A minibinder against a bacterial phycobilisome protein

The surface our binder covers is mostly helical, with short stretches of loop at its edge. It belongs to a bacterial phycobilisome protein, possibly a single domain of it, and it mixes charged and nonpolar side chains.

The target sequence: MTQQKLNIHSLKQYLKNRSPIELIEDITELFSKIQPVKDYYQIKVYPENEKELIAKCKKSIEHEFFPSRGLGKIRLAAAKKAIAEYKKLCKADSNLIDAMLFYVEQGVKFTDAYGEINESFYMSMEGMYEKAVIIIIKAGLEDEFRERCRKIMLDTSDMGCGFHDTLCEIYEENF

The starting minibinder, 78 residues long: DEEREKLLRRLIRYLRRFVRLEAWRARQRIKAGMDPDEAIRRALRNIRIMYRFLVRAFENGDPDFQDDFDDLADELGQ

Backbone model:
Amino acid sequence: MTQQKLNIHSLKQYLKNRSPIELIEDITELFSKIQPVKDYYQIKVYPENEKELIAKCKKSIEHEFFPSRGLGKIRLAAAKKAIAEYKKLCKADSNLIDAMLFYVEQGVKFTDAYGEINESFYMSMEGMYEKAVIIIIKAGLEDEFRERCRKIMLDTSDMGCGFHDTLCEIYEENF
Amino acid sequence: DEEREKLLRRLIRYLRRFVRLEAWRARQRIKAGMDPDEAIRRALRNIRIMYRFLVRAFENGDPDFQDDFDDLADELGQ
């Protein structure tokens, strides 16, 4: 027997027939059982908490680069995971962009302090920088972030392995 | 048109990025004891798989391919 799969349209029809009290009960049950739902409403009800969440995300990023030492993806994976988890909750594109650029800034600072790490490290920085730039353009936030993106690019000017060249390509193509 | 040219330049940049990653991965596998010819064949196979993915993204005009790229790059590295 094939189970019928619920889609957004069918869900909306079901919800339209529920009373406000029934909808509150539904949402309250989800809230009590599912952490992502708790996090969603925490930000919605207390928008000031988004500032705390971005600050926590940035602390997580900083701790993975400093004082943590490591090679390869394992150290970077935790920092990228922090950004991915924050992305699920964020309402403001500018805060997500800030976290993503902060990740790249920490990587550049780390490279300045300790020298070249490996290609995987540079690729992670390049990918995050480009992803941030794409969001900046889609959101129309160029005026807010142009100079920060330029500074990141210029701060890599003495770095090799194609890292600086790639950031220049991304910056010039979009700004 | 201009939008397709921008997409192509991005996809070429992603392919270059992946080639660099696979070259590095091949070196690590050799250091860990893998036969160099096998390591090179694996890298080339992975590059071909990623190439096909990026060609499909271009043909479909899909500007939002980066997450799928990241997932595939990680899968091929296992």
């Amino acid at each position: 027997m094939t189970q019928q799969k619920l889609n957004i349209h069918s869900l909306k029809q079901y919800l339209k027939n529920r009373s406000p009290i029934e909808l509150i009960e539904d949402i309250t049950e989800l809230f009590s059982k599912i952490q992502p739902v708790k996090d969603y409403y925490q930000i919605k009800v207390y928008p000031e908490n988004e500032k705390e969440l971005i600050a926590k995300c940035k602390k997580s990023i900083e701790h993975e680069f400093f004082p943590s030492r490591g090679l390869g993806k394992i150290r970077l994976a935790a920092a990228k995971k922090a950004i991915a988890e924050y992305k699920k909750l964020c309402k403001a594109d500018s805060n997500l962009i800030d976290a993503m650029l902060f990740y790249v800034e920490q990587g550049v600072k780390f490279t300045d302090a300790y020298g070249e790490i490996n290609e995987s490290f540079y690729m992670s920085m390049e990918g995050m920088y480009e992803k941030a730039v794409i969001i900046i353009i889609k959101a129309g936030l160029e005026d807010e972030f142009r100079e920060r993106c330029r500074k990141i690019m210029l701060d890599t000017s003495d770095m090799g392995c194609g890292f600086h060249d790639t950031l220049c390509e991304i910056y010039e193509e979009n700004f | 048109d201009e939008e397709r040219e921008k997409l192509l330049r991005r996809l070429i940049r992603y392919l270059r990025r992946f080639v660099r990653l696979e070259a590095w991965r091949a070196r690590q596998r050799i250091k860990a004891g893998m036969d160099p010819d096998e390591a090179i064949r694996r890298a080339l196979r992975n590059i071909r798989i990623m190439y096909r993915f990026l060609v499909r993204a271009f043909e479909n005009g899909d500007p939002d391919f980066q997450d799928d790229f990241d997932d595939l790059a990680d899968e091929l590295g296992q």

All the structures and binding effects here come from computation, and none is measured. Each mutant is built on the best design so far, which we call the reference, and compared with it. We begin with the starting design, which the prediction cannot place reliably on the target.

1. We begin in the binder's third helix, with D to F at position 67. D67 has no known partners, since the reference has no dependable placement. Computed binding goes down. The mutant is not placed reliably either, so contacts offer no explanation.

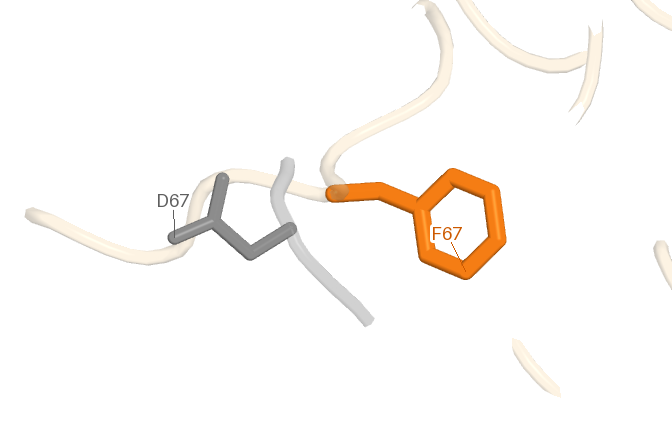
D to F at position 67, with the old binder laid onto the new pose and the old side chain gray, the new one orange and no target residue (blue in these close-ups) near enough to draw. Each close-up shows one of several predicted models, with close polar atoms joined by dashes; the description keeps to bonds found in a majority of the models.

2. In the first helix, the mutation is R to F at position 17, again with no contacts to assign. It is predicted to diminish binding. The arrangement stays uncertain, though losing a positive charge could matter near a target rich in glutamate.

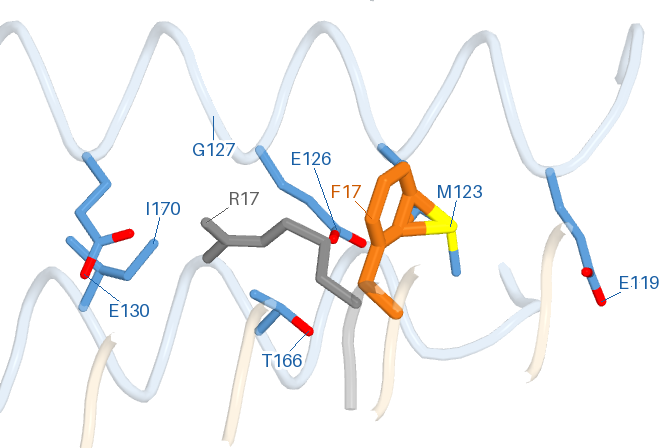
R to F at position 17, with target residues including M123, E126 and E130.

3. This mutant combines R to P at position 13 with R to K at position 17, neither arginine having established partners. Computed binding falls, and no trustworthy complex emerges. Proline tends to break helices, but we cannot separate its effect from the lysine's.

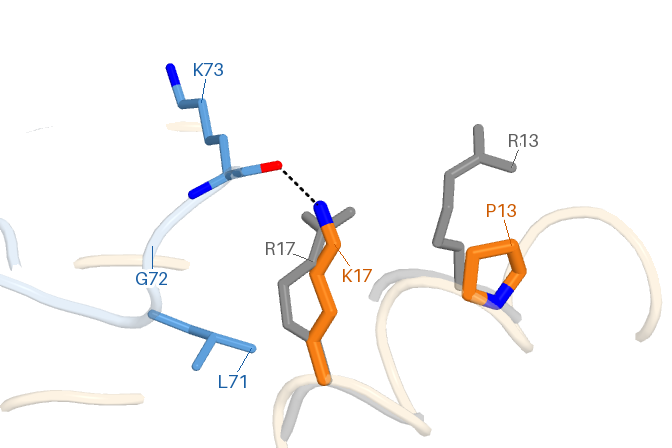
R to P at position 13 and R to K at position 17, with the old binder laid onto the new pose, near target L71, G72 and K73.

4. Back in the third helix, we have Q to E at position 66, whose contacts are also unknown. Computed binding stays about the same. A negative charge on a side chain of similar size leaves the placement unresolved.

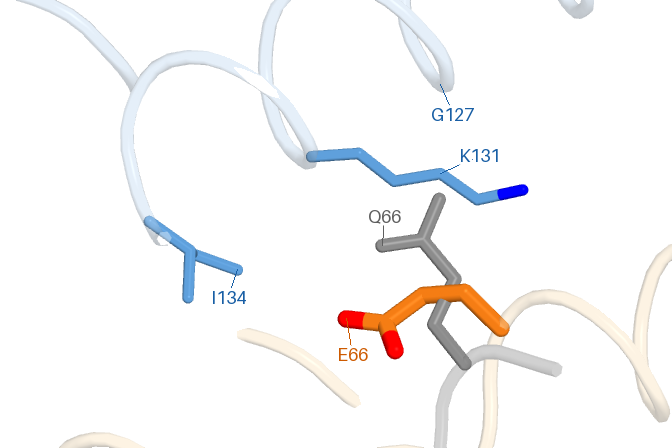
Q to E at position 66, with target G127, K131 and I134.

5. Next is R to E at position 13, reversing the charge of a residue we cannot yet locate on the target. Computed binding goes down. Repulsion from target glutamates is plausible, but there is no reliable structure to check.

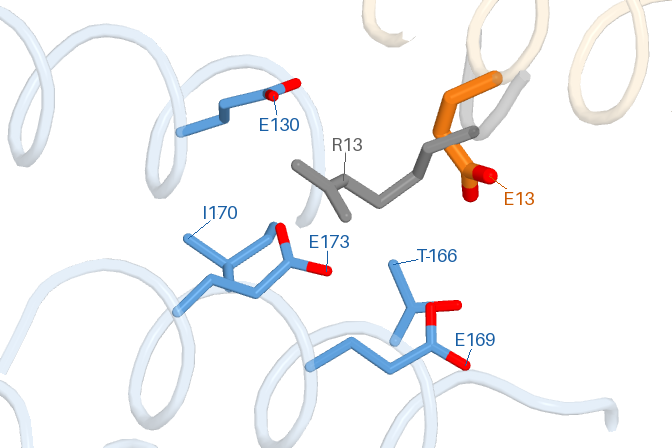
R to E at position 13, with target E130, T166, E169, I170 and E173.

6. Now take Q to M at position 66, where the glutamine still has no defined partners. This mutation is predicted to boost binding, and the mutant becomes the reference. We now have a credible complex, with M66 resting against target K131 and I134. Its flexible, nonpolar side chain probably suits the isoleucine and the lysine's hydrocarbon stem better than polar glutamine or glutamate does.

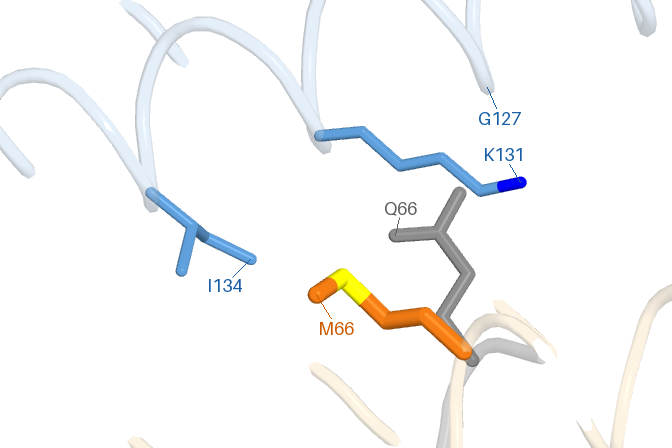
Q to M at position 66, with target G127, K131 and I134.

7. Consider R to K at position 13. In the reference, R13 forms salt bridges with target E130, E169 and E173 and lies against T166 and I170. Computed binding drops, and the binder's placement becomes uncertain again. Charge alone seems insufficient: arginine's broad guanidinium group may span these carboxylates in a way that lysine's amine cannot.

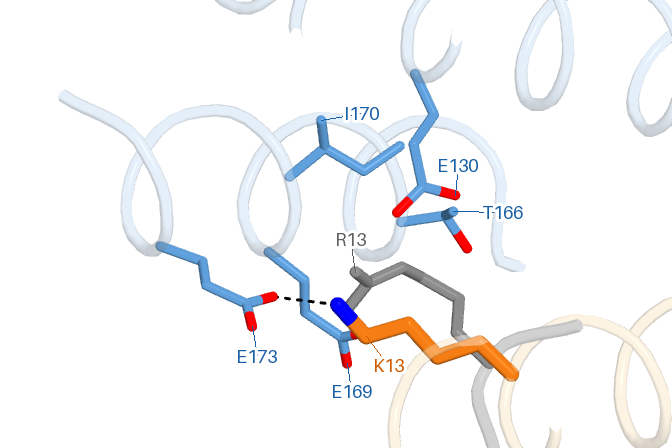
R to K at position 13, with target E130, T166, E169, I170 and E173.

8. Here we pair R to L at position 17 with D to E at position 70. R17 touches target M123 and E126 and forms salt bridges with E126 and E130, while D70 pairs with target K131. Together the mutations are predicted to diminish binding, and no dependable complex remains. Leucine cannot form salt bridges, but the longer acid at 70 may also contribute.

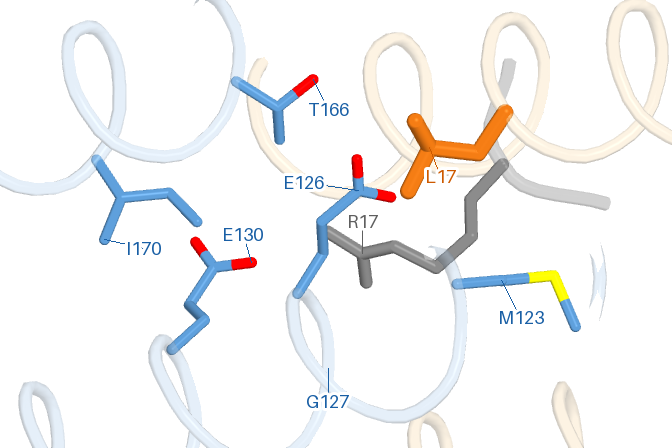
R to L at position 17, with target residues including M123, E126 and E130.

9. The mutations are Y to K at position 14 and Q to N at position 78. Y14, in the first helix, leans on target E130, and Q78, at the binder's loose end, has no lasting contact. Computed binding goes up sharply, and both mutations enter the reference. K14 only grazes target G127 and E130, and N78 remains free, but the neighbours shift. Binder R9 now rests on E173, R13 moves from T166 onto E169, and R16 hydrogen-bonds to T166. R17 gives up its packing on E126 and its salt bridge to E130. Removing the ring and adding positive charge may let the helix settle better, though neither mutation is tested alone.

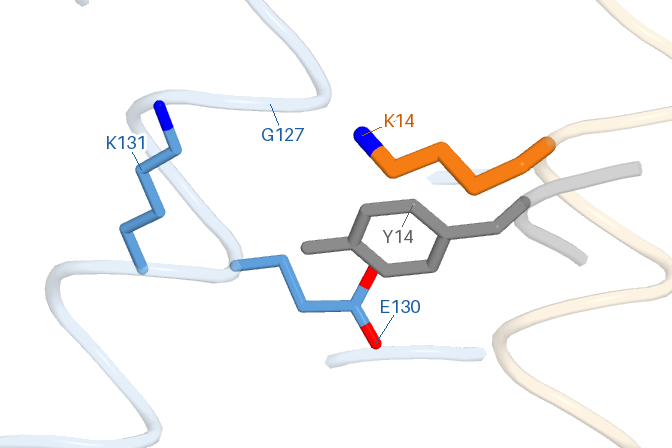
Y to K at position 14, with target G127, E130 and K131.

10. We return to D to F at position 67, now with D67 forming a salt bridge to target K131. Computed binding goes down steeply. F67 still lies against the lysine, but that packing apparently cannot replace the charge pair.

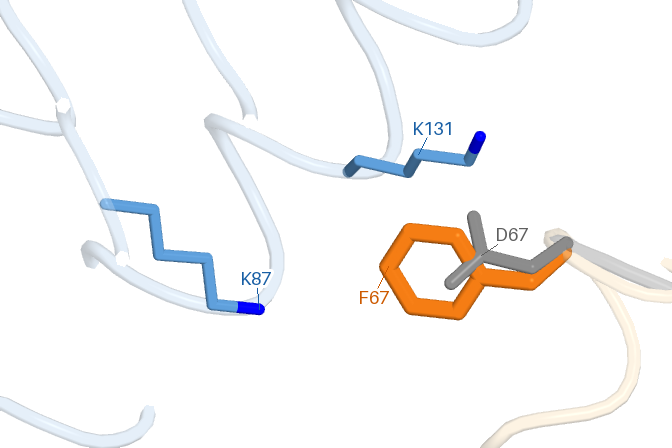
D to F at position 67, with target K87 and K131.

11. Further along the first helix comes R to I at position 20. R20 lies against target E119 and C161, with a salt bridge to the former and a hydrogen bond to the latter's backbone. A large fall in computed binding follows. I20 keeps only the packing on E119, probably because it has neither the reach nor the polar tip for the rest.

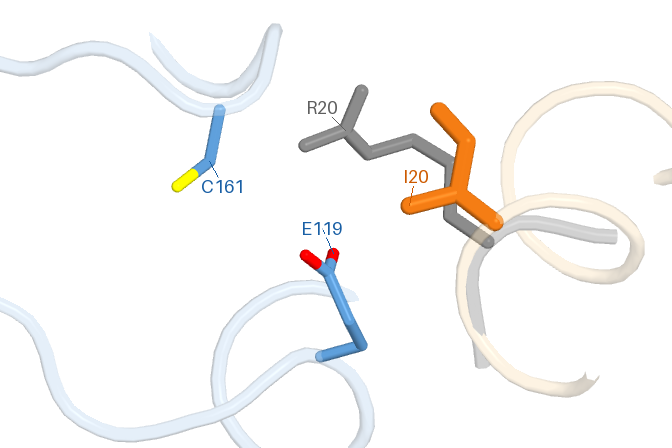
R to I at position 20, with target E119 and C161.

12. This mutant carries R to Y at position 9 and L to N at position 21. R9 packs and forms a salt bridge with target E173, and L21 sits on target E119, S120 and M123. Computed binding goes down. Y9 still touches E173, without the salt bridge. N21 keeps leucine's neighbours and adds hydrogen bonds to S120, including its backbone, while binder A73 loses contact with M123. The cost could come from the missing charge, a polar group beside methionine, or both.

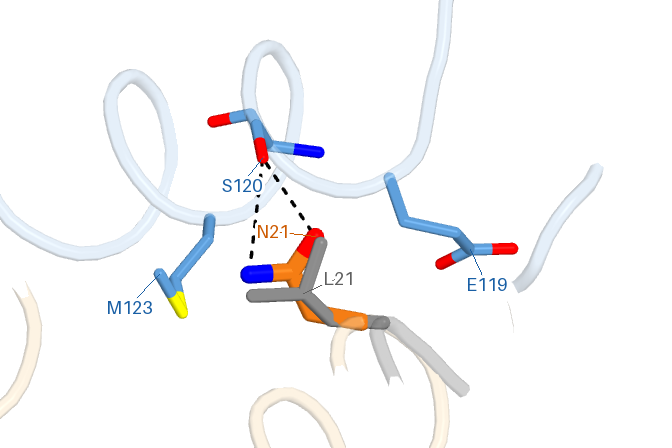
L to N at position 21, with target E119, S120 and M123.

13. Now we have R to Y at position 13. In this reference, R13 bridges target E130, E169 and E173 and rests on E169 and I170. The mutation is predicted to diminish binding greatly, and the complex can no longer be modelled with confidence. A neutral ring presumably cannot hold this acidic cluster.

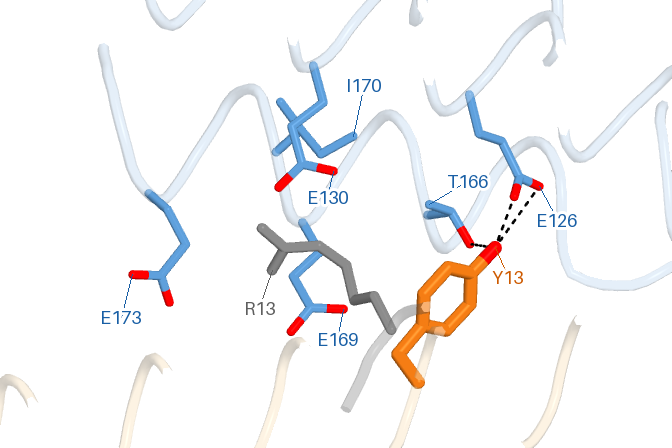
R to Y at position 13, with target residues including E130, E169 and E173.

14. Next comes R to H at position 17. R17 now forms salt bridges with target E119 and E126, lies against Y122 and M123, and hydrogen-bonds to the C161 backbone. Computed binding plunges, and the placement becomes unreliable. Histidine is shorter and mostly uncharged, and the losses in every mutant altered here suggest a need for arginine's reach, charge and hydrogen bonding together.

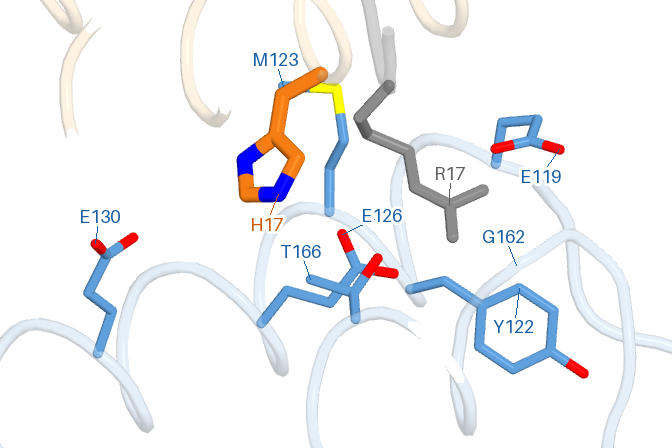
R to H at position 17, with target residues including E119, Y122, M123 and E126.

15. Consider L to V at position 21, where leucine touches target E119, S120 and M123. Computed binding goes up, making this mutant the reference. V21 keeps E119 and M123 but leaves S120, and binder R13 loses its salt bridge to E169. A smaller side chain that stays nonpolar may fit more comfortably, though the contacts alone do not explain the gain.

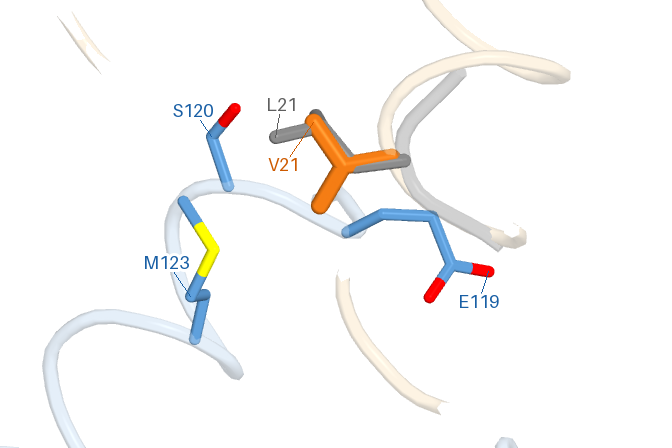
L to V at position 21, with target E119, S120 and M123.

16. On this new background we try D to F at position 67, where D67 still pairs with target K131. The mutation is predicted to diminish binding severely. F67 merely packs against the lysine, and binder R9 stops packing on E173. New salt bridges, from binder R13 to E169 and binder D74 to target K80, do not make up the loss, which again suggests that K131 prefers an acidic partner here.

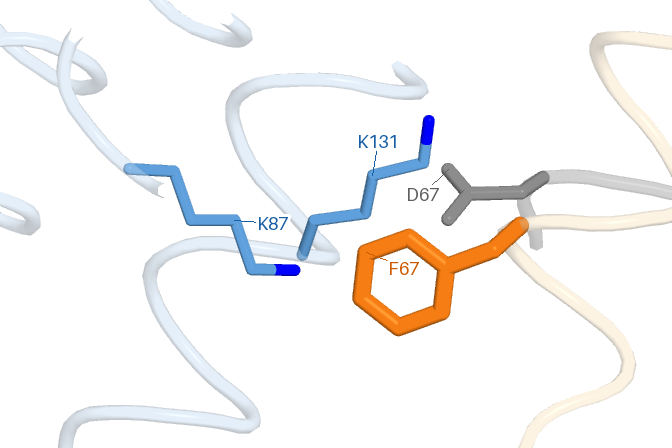
D to F at position 67, with target K87 and K131.

The best design is mutant 15, which carries Y to K at position 14, L to V at 21, Q to M at 66 and Q to N at 78. Its computed binding is far above the start's, and its interface is predicted with confidence.

Its sequence: DEEREKLLRRLIRKLRRFVRVEAWRARQRIKAGMDPDEAIRRALRNIRIMYRFLVRAFENGDPDFMDDFDDLADELGN

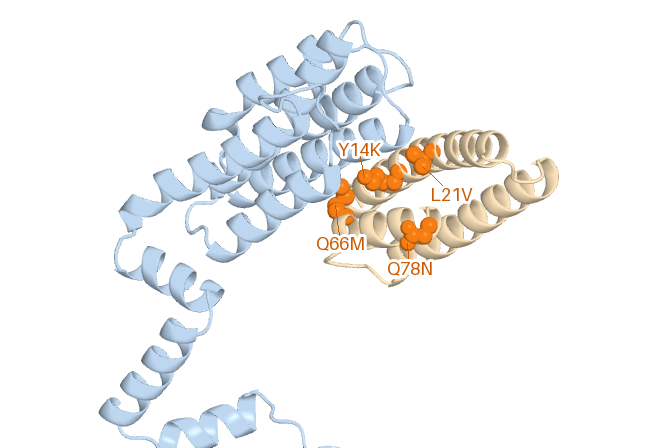
The whole final complex, with the target pale blue, the binder pale orange and side chains that differ from the start as orange spheres.

So what does this target want? The predictions favor arginines along the binder's first helix, facing the target's glutamates: R13 at E130 and E173, R17 at E119 and E126, and R20 at E119, with both R17 and R20 reaching the C161 backbone. Binder R9, R10 and R16 add salt bridges, though none is tested alone.

They also favor nonpolar side chains nearby: methionine at 66 against target K131 and I134, and a compact valine at 21 against M123, which binder F69 and A73 also touch. Binder W24 covers target N118 and E119, and the acids D67 and D70 pair with K131. Lysine at 14 is favored, but only tested together with asparagine at 78.

What the predictions advise against is replacing the arginines at 13, 17 or 20, even with lysine at 13, and trading the charge pair at 67 for an aromatic ring.